# Designing a minibinder for L-rhamnose 1-epimerase

The target is L-rhamnose 1-epimerase from Pseudomonadota.

Target sequence: MQRMGMVIGIAADKIDEYRRLHAAVWPQVLARIAQSNVRNYTIFLREPENLLFGYWEYHGTDFDADMAAIAADPETQRWWSFCSPCQIPLPSRAPGEHWAMMAPVFHTD

Starting binder: SRSRSFADMTRPEQLADQARKIRRAMRRLRRALERLEREGPSPEIDAEITSLLGLLYVYLFGYKPI

The predicted pose of the binder on its target:
């Protein structure tokens, strides 16, 4: 199991829309994420810096394949078409990233 | 190195790693399409192509959590 943290910006005028979308995430999107061995997925919003922090616990054995399966899902692609316009990827993100991955620095049970 | 996490790499190393993954996925996709031409469609071939398209998406555009 891997604990993963990630960060992306959010446009100030899109915060209300982003909250509305996440108040009722489509059941097929949630199912697809669970099928890729992702658990305890939480997104935090920090205003006024307008940052979204994602956290999840990955329980799979092939992360690239599990993420590829999420990306290949047409319902998830449609979901992302509503979410991506709200988001502002960080300039410091690694090549090929949308959300910037963060290094873990501490964990306790 | 394969033992290093992606985050520990320099930006040139990250770009090289990304390119290597994309080239590998493209080679696999070409082979899957050649198989499709020879054997015709099947659920197995369809699933492989779908998986490879998803993999290319992630390598090019990143994973987008909800």
């Amino acid at each position: 199991m891997q604990r993963m943290g990630m960060v992306i910006g959010i446009a100030a005028d899109k915060i209300d829309e982003y909250r509305r979308l996440h108040a009722a995430v489509w059941p097929q999107v949630l199912a697809r994420i669970a099928q890729s061995n992702v658990r305890n997925y939480t997104i935090f919003l920090r205003e006024p810096e307008n940052l979204l922090f994602g956290y999840w616990e990955y329980h799979g054995t092939d992360f690239d394949a599990d993420m590829a399966a999420i990306a290949a899902d047409p319902e998830t692609q449609r979901w992302w078409s509503f979410c991506s316009p709200c988001q502002i990827p960080l300039p410091s993100r690694a090549p090929g990233e949308h959300w910037a991955m963060m290094a873990p620095v501490f964990h306790t049970d | 190195s394969r033992s290093r996490s992606f985050a520990d790499m320099t930006r040139p190393e990250q770009l090289a790693d990304q390119a290597r993954k994309i080239r590998r996925a493209m080679r696999r996709l070409r082979r899957a399409l050649e198989r499709l031409e020879r054997e015709g469609p099947s659920p197995e071939i369809d699933a492989e192509i779908t998986s490879l398209l998803g993999l290319l998406y992630v390598y090019l555009f990143g994973y987008k959590p909800i």

All structures and binding changes here are computed by a structure prediction model, not measured.

## The tail and its neighbouring helices

What do the binder replacements S3T, L15E and I66F do?

Result: Predicted binding is about the same, so the starting design remains the running best. Position 3 has no steady contact, and E15 rests on target P95 as leucine did. F66 keeps isoleucine's hydrophobic pocket of target V25, I33, Y41 and W79 and adds V29, but its backbone trades hydrogen bonds to target Y18 and H22 for Q87.

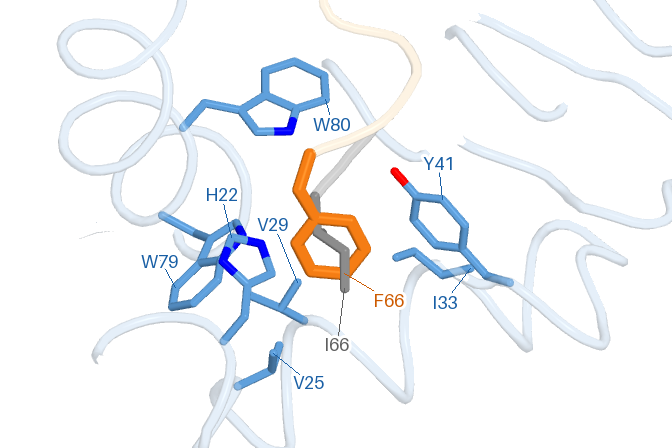
I66F beside target V29, I33 and W79, with the old side chain gray, the new one orange and target residues blue. These views use one predicted model apiece and draw its polar contacts as dashes; the discussion ignores those that don't recur across predictions.

What if L15E and I66F come with F61Y?

Result: The variant leaves predicted binding essentially unchanged and is set aside. E15 and F66 occupy much the same sites as in the previous variant. Either ring at 61 only grazes target G96, E97 and H98, so the added hydroxyl probably has little to engage.

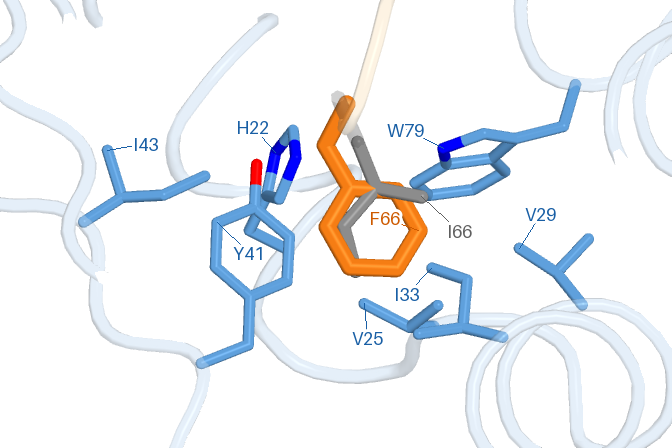
I66F among target H22, V25, I33, Y41 and W79.

How do S51A, Y57R and F61P fare?

Result: They are predicted to weaken binding greatly and are dropped. In the running best, Y57 lies against target A71, Q77 and W80, while S51 and F61 hardly touch the target. The variant cannot be placed reliably, but arginine may suit that patch less than an aromatic ring, and proline may distort the third helix.

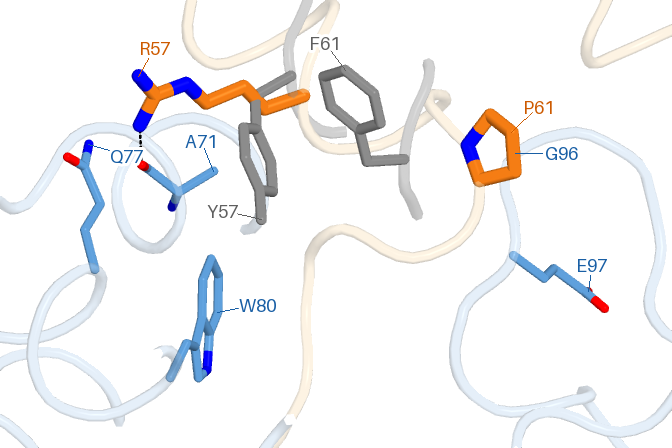
Y57R and F61P with target A71, Q77, W80, G96 and E97.

What follows from K64I, P65H and I66F?

Result: This variant is predicted to strengthen binding greatly and becomes the running best. Positions 64 and 65 effectively swap sites. I64 takes proline's place on target M6, W56 and W99, a greasy surface suited to a branched hydrocarbon. H65 takes lysine's place on target W80 and H98 and hydrogen-bonds to S84. F66 now reaches target I70, T76 and W80, and binder Y63 gains target M4. Earlier variants containing I66F were neutral, which suggests that the gain depends on the tail's new arrangement.

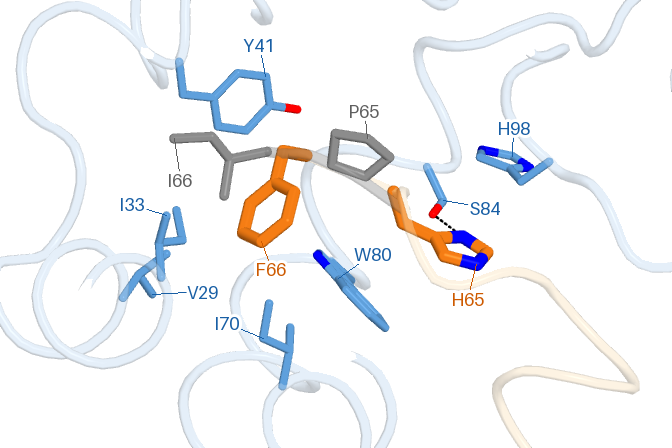
I66F and P65H with target I33, Y41, I70, W80, S84 and H98.

What happens with F6Y, I64F and H65P?

Result: Binding is predicted to weaken, so the running best stands. Y6 stays on target A94, but F64 loses isoleucine's packing on target M6 and W56, and P65 loses histidine's contacts with target W80, S84 and H98. Binder Y63 and F66 also shed contacts, suggesting that the whole tail sits less snugly.

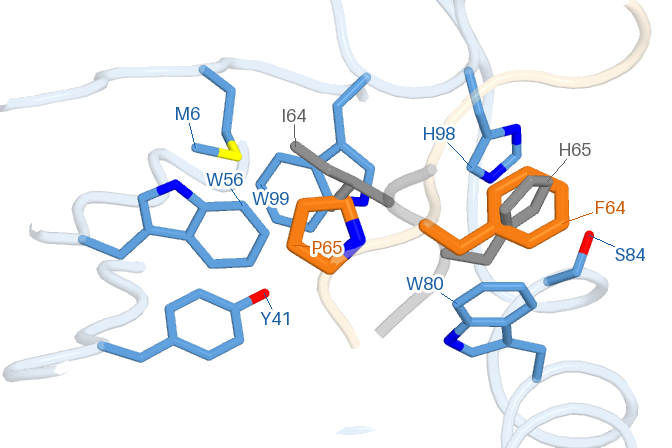
I64F and H65P near target M6, W56, W80, H98 and W99.

What is the effect of L55E, G62S and F66W?

Result: A large weakening of binding is predicted, and the variant is discarded. With no dependable pose, explanations rest on the old contacts. E55 would put negative charge beside target D64, serine could disturb G62's backbone hydrogen bond with target G96, and tryptophan may overfill F66's pocket.

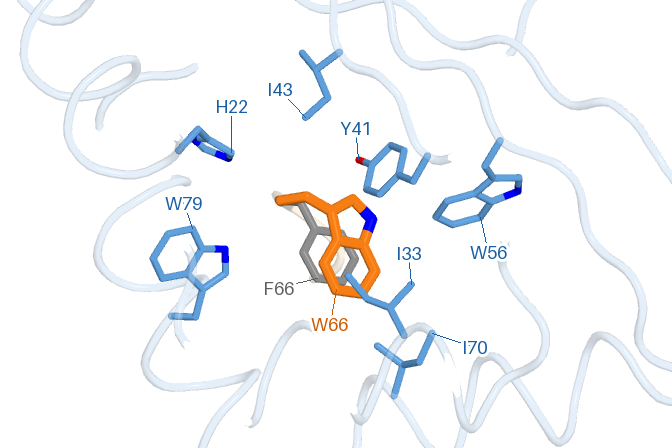
F66W with target H22, I33, Y41, I70 and W79.

## The helices and tail around the target's P95 loop

What do A7L, L15E and Q18R change?

Result: Together they are predicted to strengthen binding, and all enter the running best. L7 brushes target M101 through P104, where alanine had no steady contact. E15 stays on target P95, and the longer R18 extends from there to target G96. Binder R11 and Q14 stop packing on target P95, but R11 gains a hydrogen bond to the backbone of target S92, and binder K21 forms a salt bridge with target D64. The benefit may therefore come partly from a shift of the second helix.

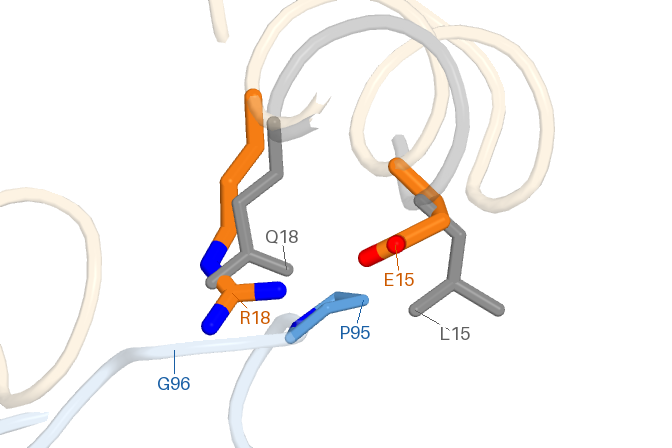
Q18R and L15E beside target P95 and G96.

How does the binder respond to L7F, L55Y and H65F?

Result: Predicted binding weakens sharply, and none is kept. F7 reaches target Q2, M4 and F63, and Y55 adds target A65. However, F65 leaves target W80 and H98 for the patch that binder I64 holds in the running best. Binder R11 loses its hydrogen bonds to the backbone of target S92 and R93, and binder Y57 loses target Q77. The larger rings seem to gain contacts by disturbing existing ones.

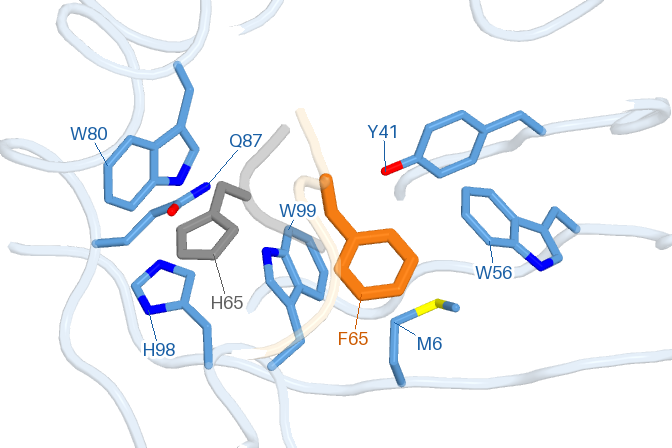
H65F with target M6, W56, W80, H98 and W99.

What about L55A, Y57L and I64L?

Result: These replacements are predicted to weaken binding severely and are left behind. The model finds no convincing placement. Smaller side chains at 55 and 57 would plausibly cover less of target A68, A71 and W80, while leucine's different branching at 64 may alter the fit against target W56.

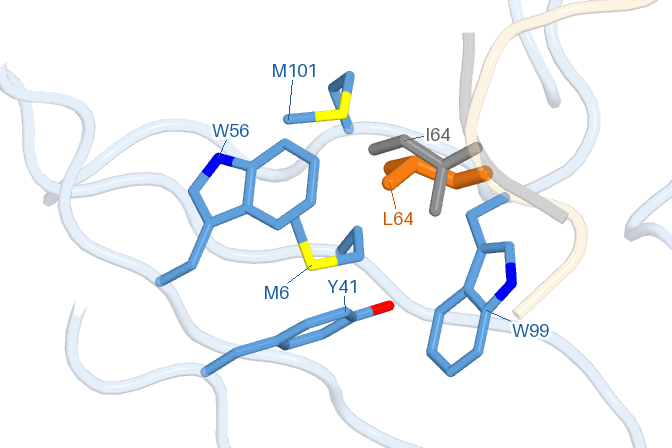
I64L near target M6, W56 and W99.

Where do F6V, E15Y and Y59L lead?

Result: Binding is predicted to weaken greatly, leaving the running best in place. V6 packs against target A94 and Y15 against target P95. L59, however, lacks tyrosine's hydroxyl and loses both the hydrogen bond and the packing with target D64. Binder L55 also comes off target D64 and A68, so a loosened third helix is a likely cause.

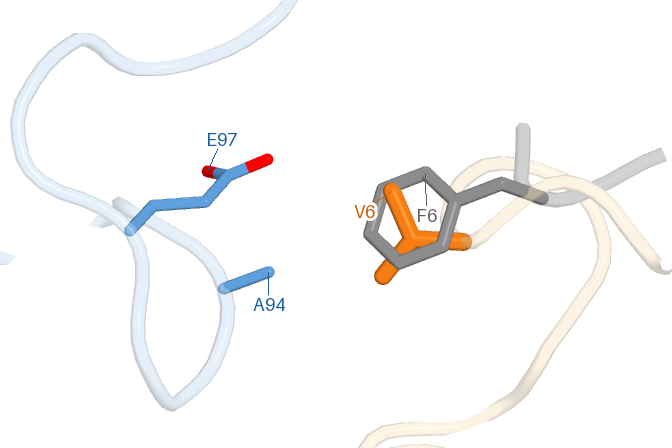
F6V beside target A94 and E97.

What comes of Y57F, I64F and H65D?

Result: The combination is predicted to weaken binding substantially and is rejected. F57 loses target Q77, and F64 leaves target M6, W56 and W99 for W80 and H98. D65 hydrogen-bonds to target Y18, Y41 and Q87, but those bonds may not repay the cost of burying a charge and giving up isoleucine's packing.

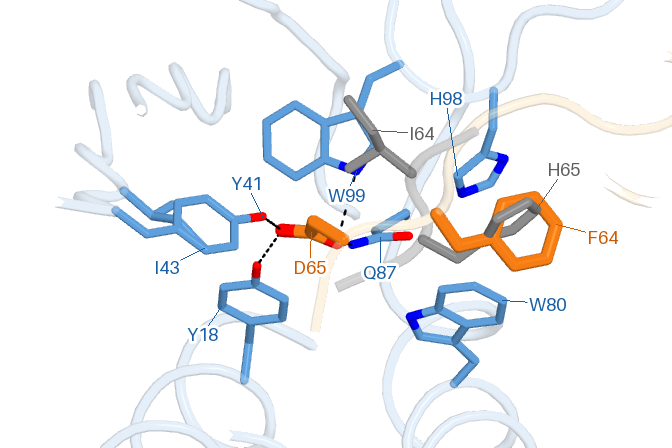
H65D and I64F with target Y18, Y41, W80, Q87 and H98.

How does Y57R paired with I64K perform?

Result: Predicted binding is far weaker, so neither is retained. The pose is too uncertain to read contacts from. Both replacements put a flexible, charged side chain where an uncharged one lay against a target tryptophan, which probably sacrifices hydrophobic packing.

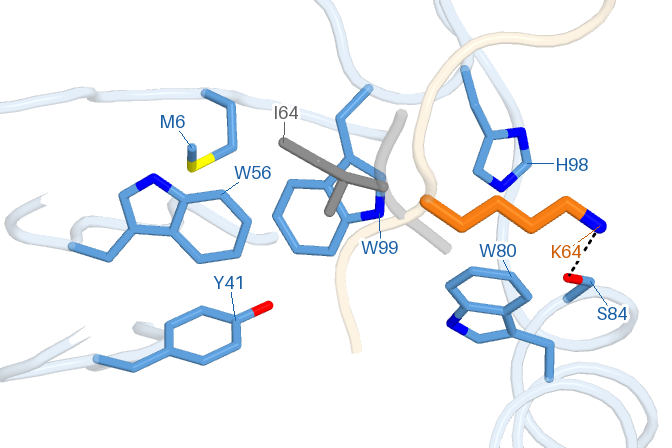
I64K with target M6, W56, W80 and W99.

## The binder's N-terminus and third helix

What happens with R2F and L60R?

Result: The pair is predicted to strengthen binding and joins the running best. R2 had no steady contact, whereas F2 lies on target M4 and F63, nonpolar partners suited to its ring, and its backbone hydrogen-bonds to target Q2. Binder F6 also settles onto target E97. Position 60 only skims target G96 before and after, making F2 the likelier contributor, though no variant separates them.

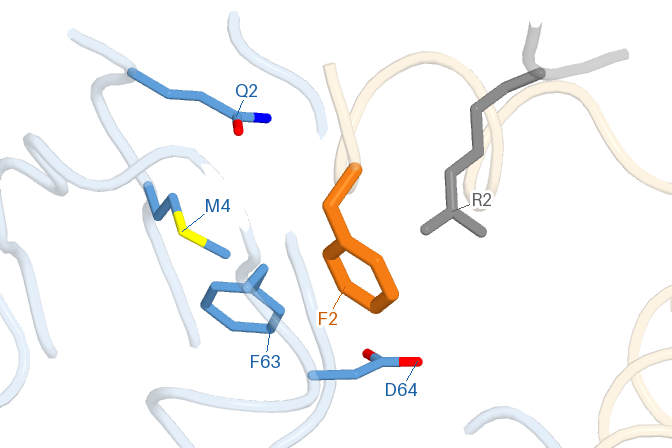
R2F near target Q2, M4 and F63, with the old binder laid onto the new pose.

What do T50A and S51A do?

Result: Predicted binding holds steady, and the running best is unchanged. With or without their hydroxyls, positions 50 and 51 only graze target A72 and A68, respectively, so they appear peripheral.

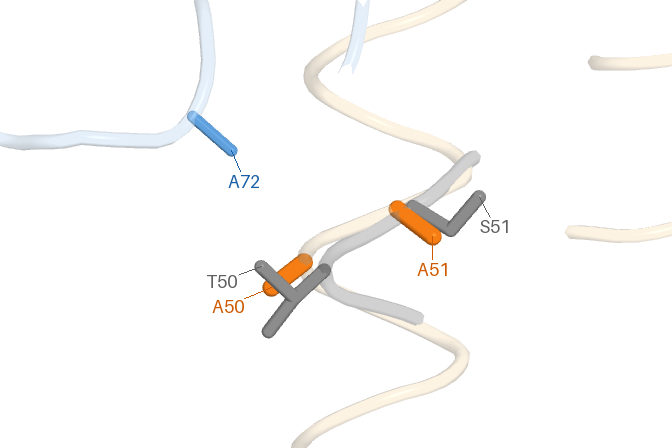
T50A and S51A beside target A72.

How do S3T, T50A and F61Y compare with the running best?

Result: They make little difference to predicted binding and are not adopted. T3 hydrogen-bonds to target Q2 through its backbone, where serine used its side chain, and positions 50 and 61 stay at the margin. Binder F6 gains target M101 without evident benefit.

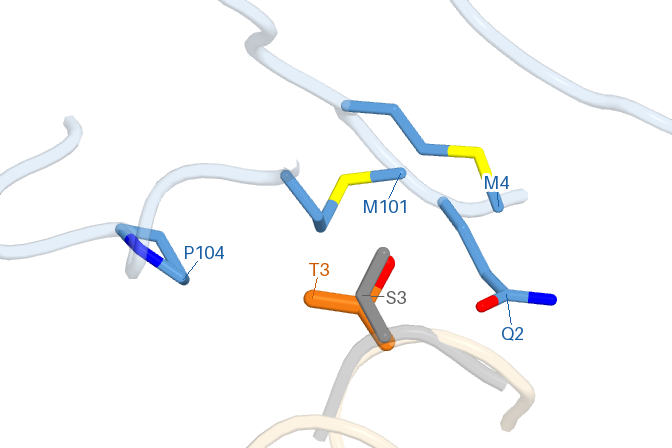
S3T with target Q2, M4, M101 and P104.

What follows from E15Y, F61Y and G62H?

Result: The variant is predicted to weaken binding greatly and is dropped. No trustworthy pose emerges. F61Y was tolerated earlier, so suspicion falls on G62H: glycine's small size and flexibility may be what lets its backbone bond with target G96. A cost from E15Y, beside target P95, cannot be excluded.

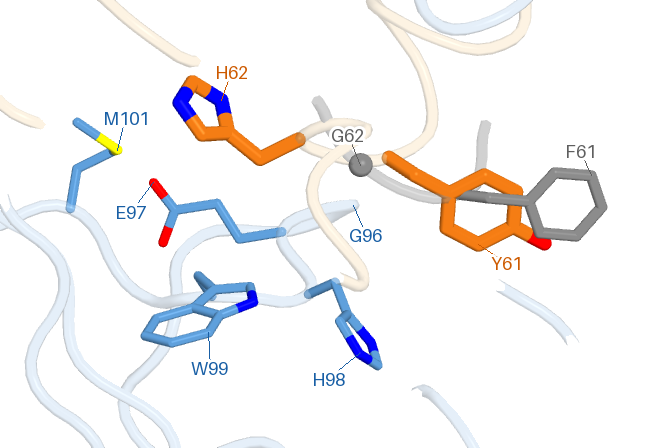
G62H and F61Y near target G96, E97, H98 and W99.

What is the effect of F6A, S51E and Y59Q?

Result: Much weaker binding is predicted, and the running best stands. A6 loses the ring's packing on target A94 and E97, while Q59, although polar, does not preserve tyrosine's hold on target D64. E51 stays peripheral. Binder Y63 also loses its packing on target D64, and a regained bond between binder H65 and target S84 apparently cannot compensate.

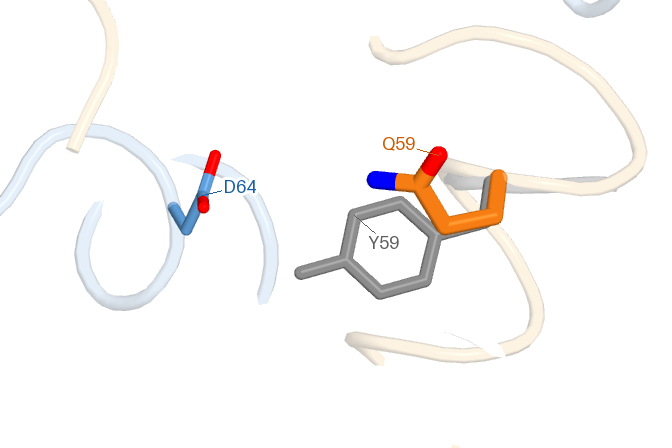
Y59Q beside target D64.

What do S3T and E34R change?

Result: Predicted binding stays level, and neither is carried forward. T3 again bonds to target Q2 through its backbone, and binder F6 picks up target M101. Position 34 has no steady target contact with either charge, which probably explains why the reversal is tolerated.

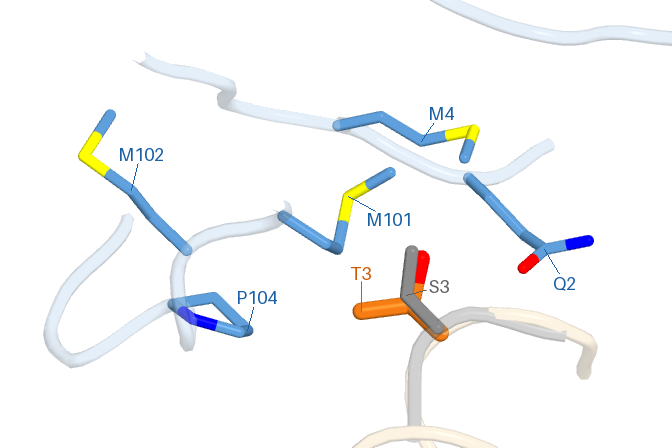
S3T with target Q2, M4, M101 and M102.

## The whole interface

The best design carries R2F, A7L, L15E, Q18R, L60R, K64I, P65H and I66F. It is predicted to bind far more strongly than the starting design, with a confidently modelled interface.

Its sequence: SFSRSFLDMTRPEQEADRARKIRRAMRRLRRALERLEREGPSPEIDAEITSLLGLLYVYRFGYIHF

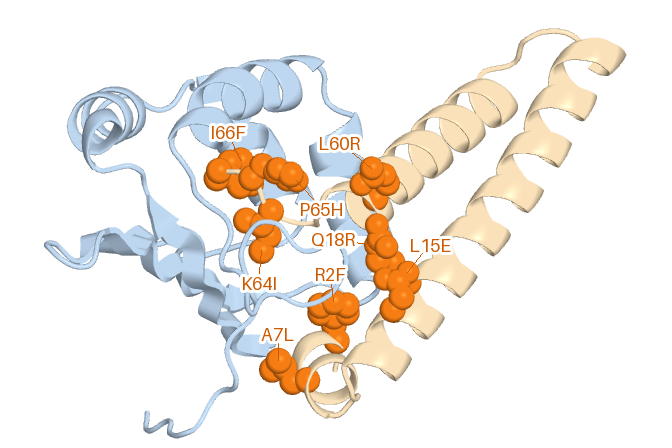
The whole final complex, with the target pale blue, the binder pale orange and side chains that differ from the start as orange spheres.

What does this target want from a binder?

The predictions favor a closely fitted tail: isoleucine at 64 on target M6, W56 and W99, histidine at 65 against target W80 and H98, and phenylalanine at 66 in the pocket around target I33, Y41 and W79. Leading into it, they favor leucine at 55, tyrosine at 57 on target W80, tyrosines at 59 and 63 bonding to target D64, and glycine at 62 beside target G96.

Near the N-terminus, they favor hydrophobic side chains at 2, 6 and 7. On the second helix, long charged ones fit, with R11, E15 and R18 along the target's P95 loop and K21 paired with target D64.

Because replacements came in groups, individual preferences are inferences. Still, the predictions argue against charge at 55, 57, 64 or 65, phenylalanine at 64 or 65, tryptophan at 66, and giving up binder Y57, Y59 or G62.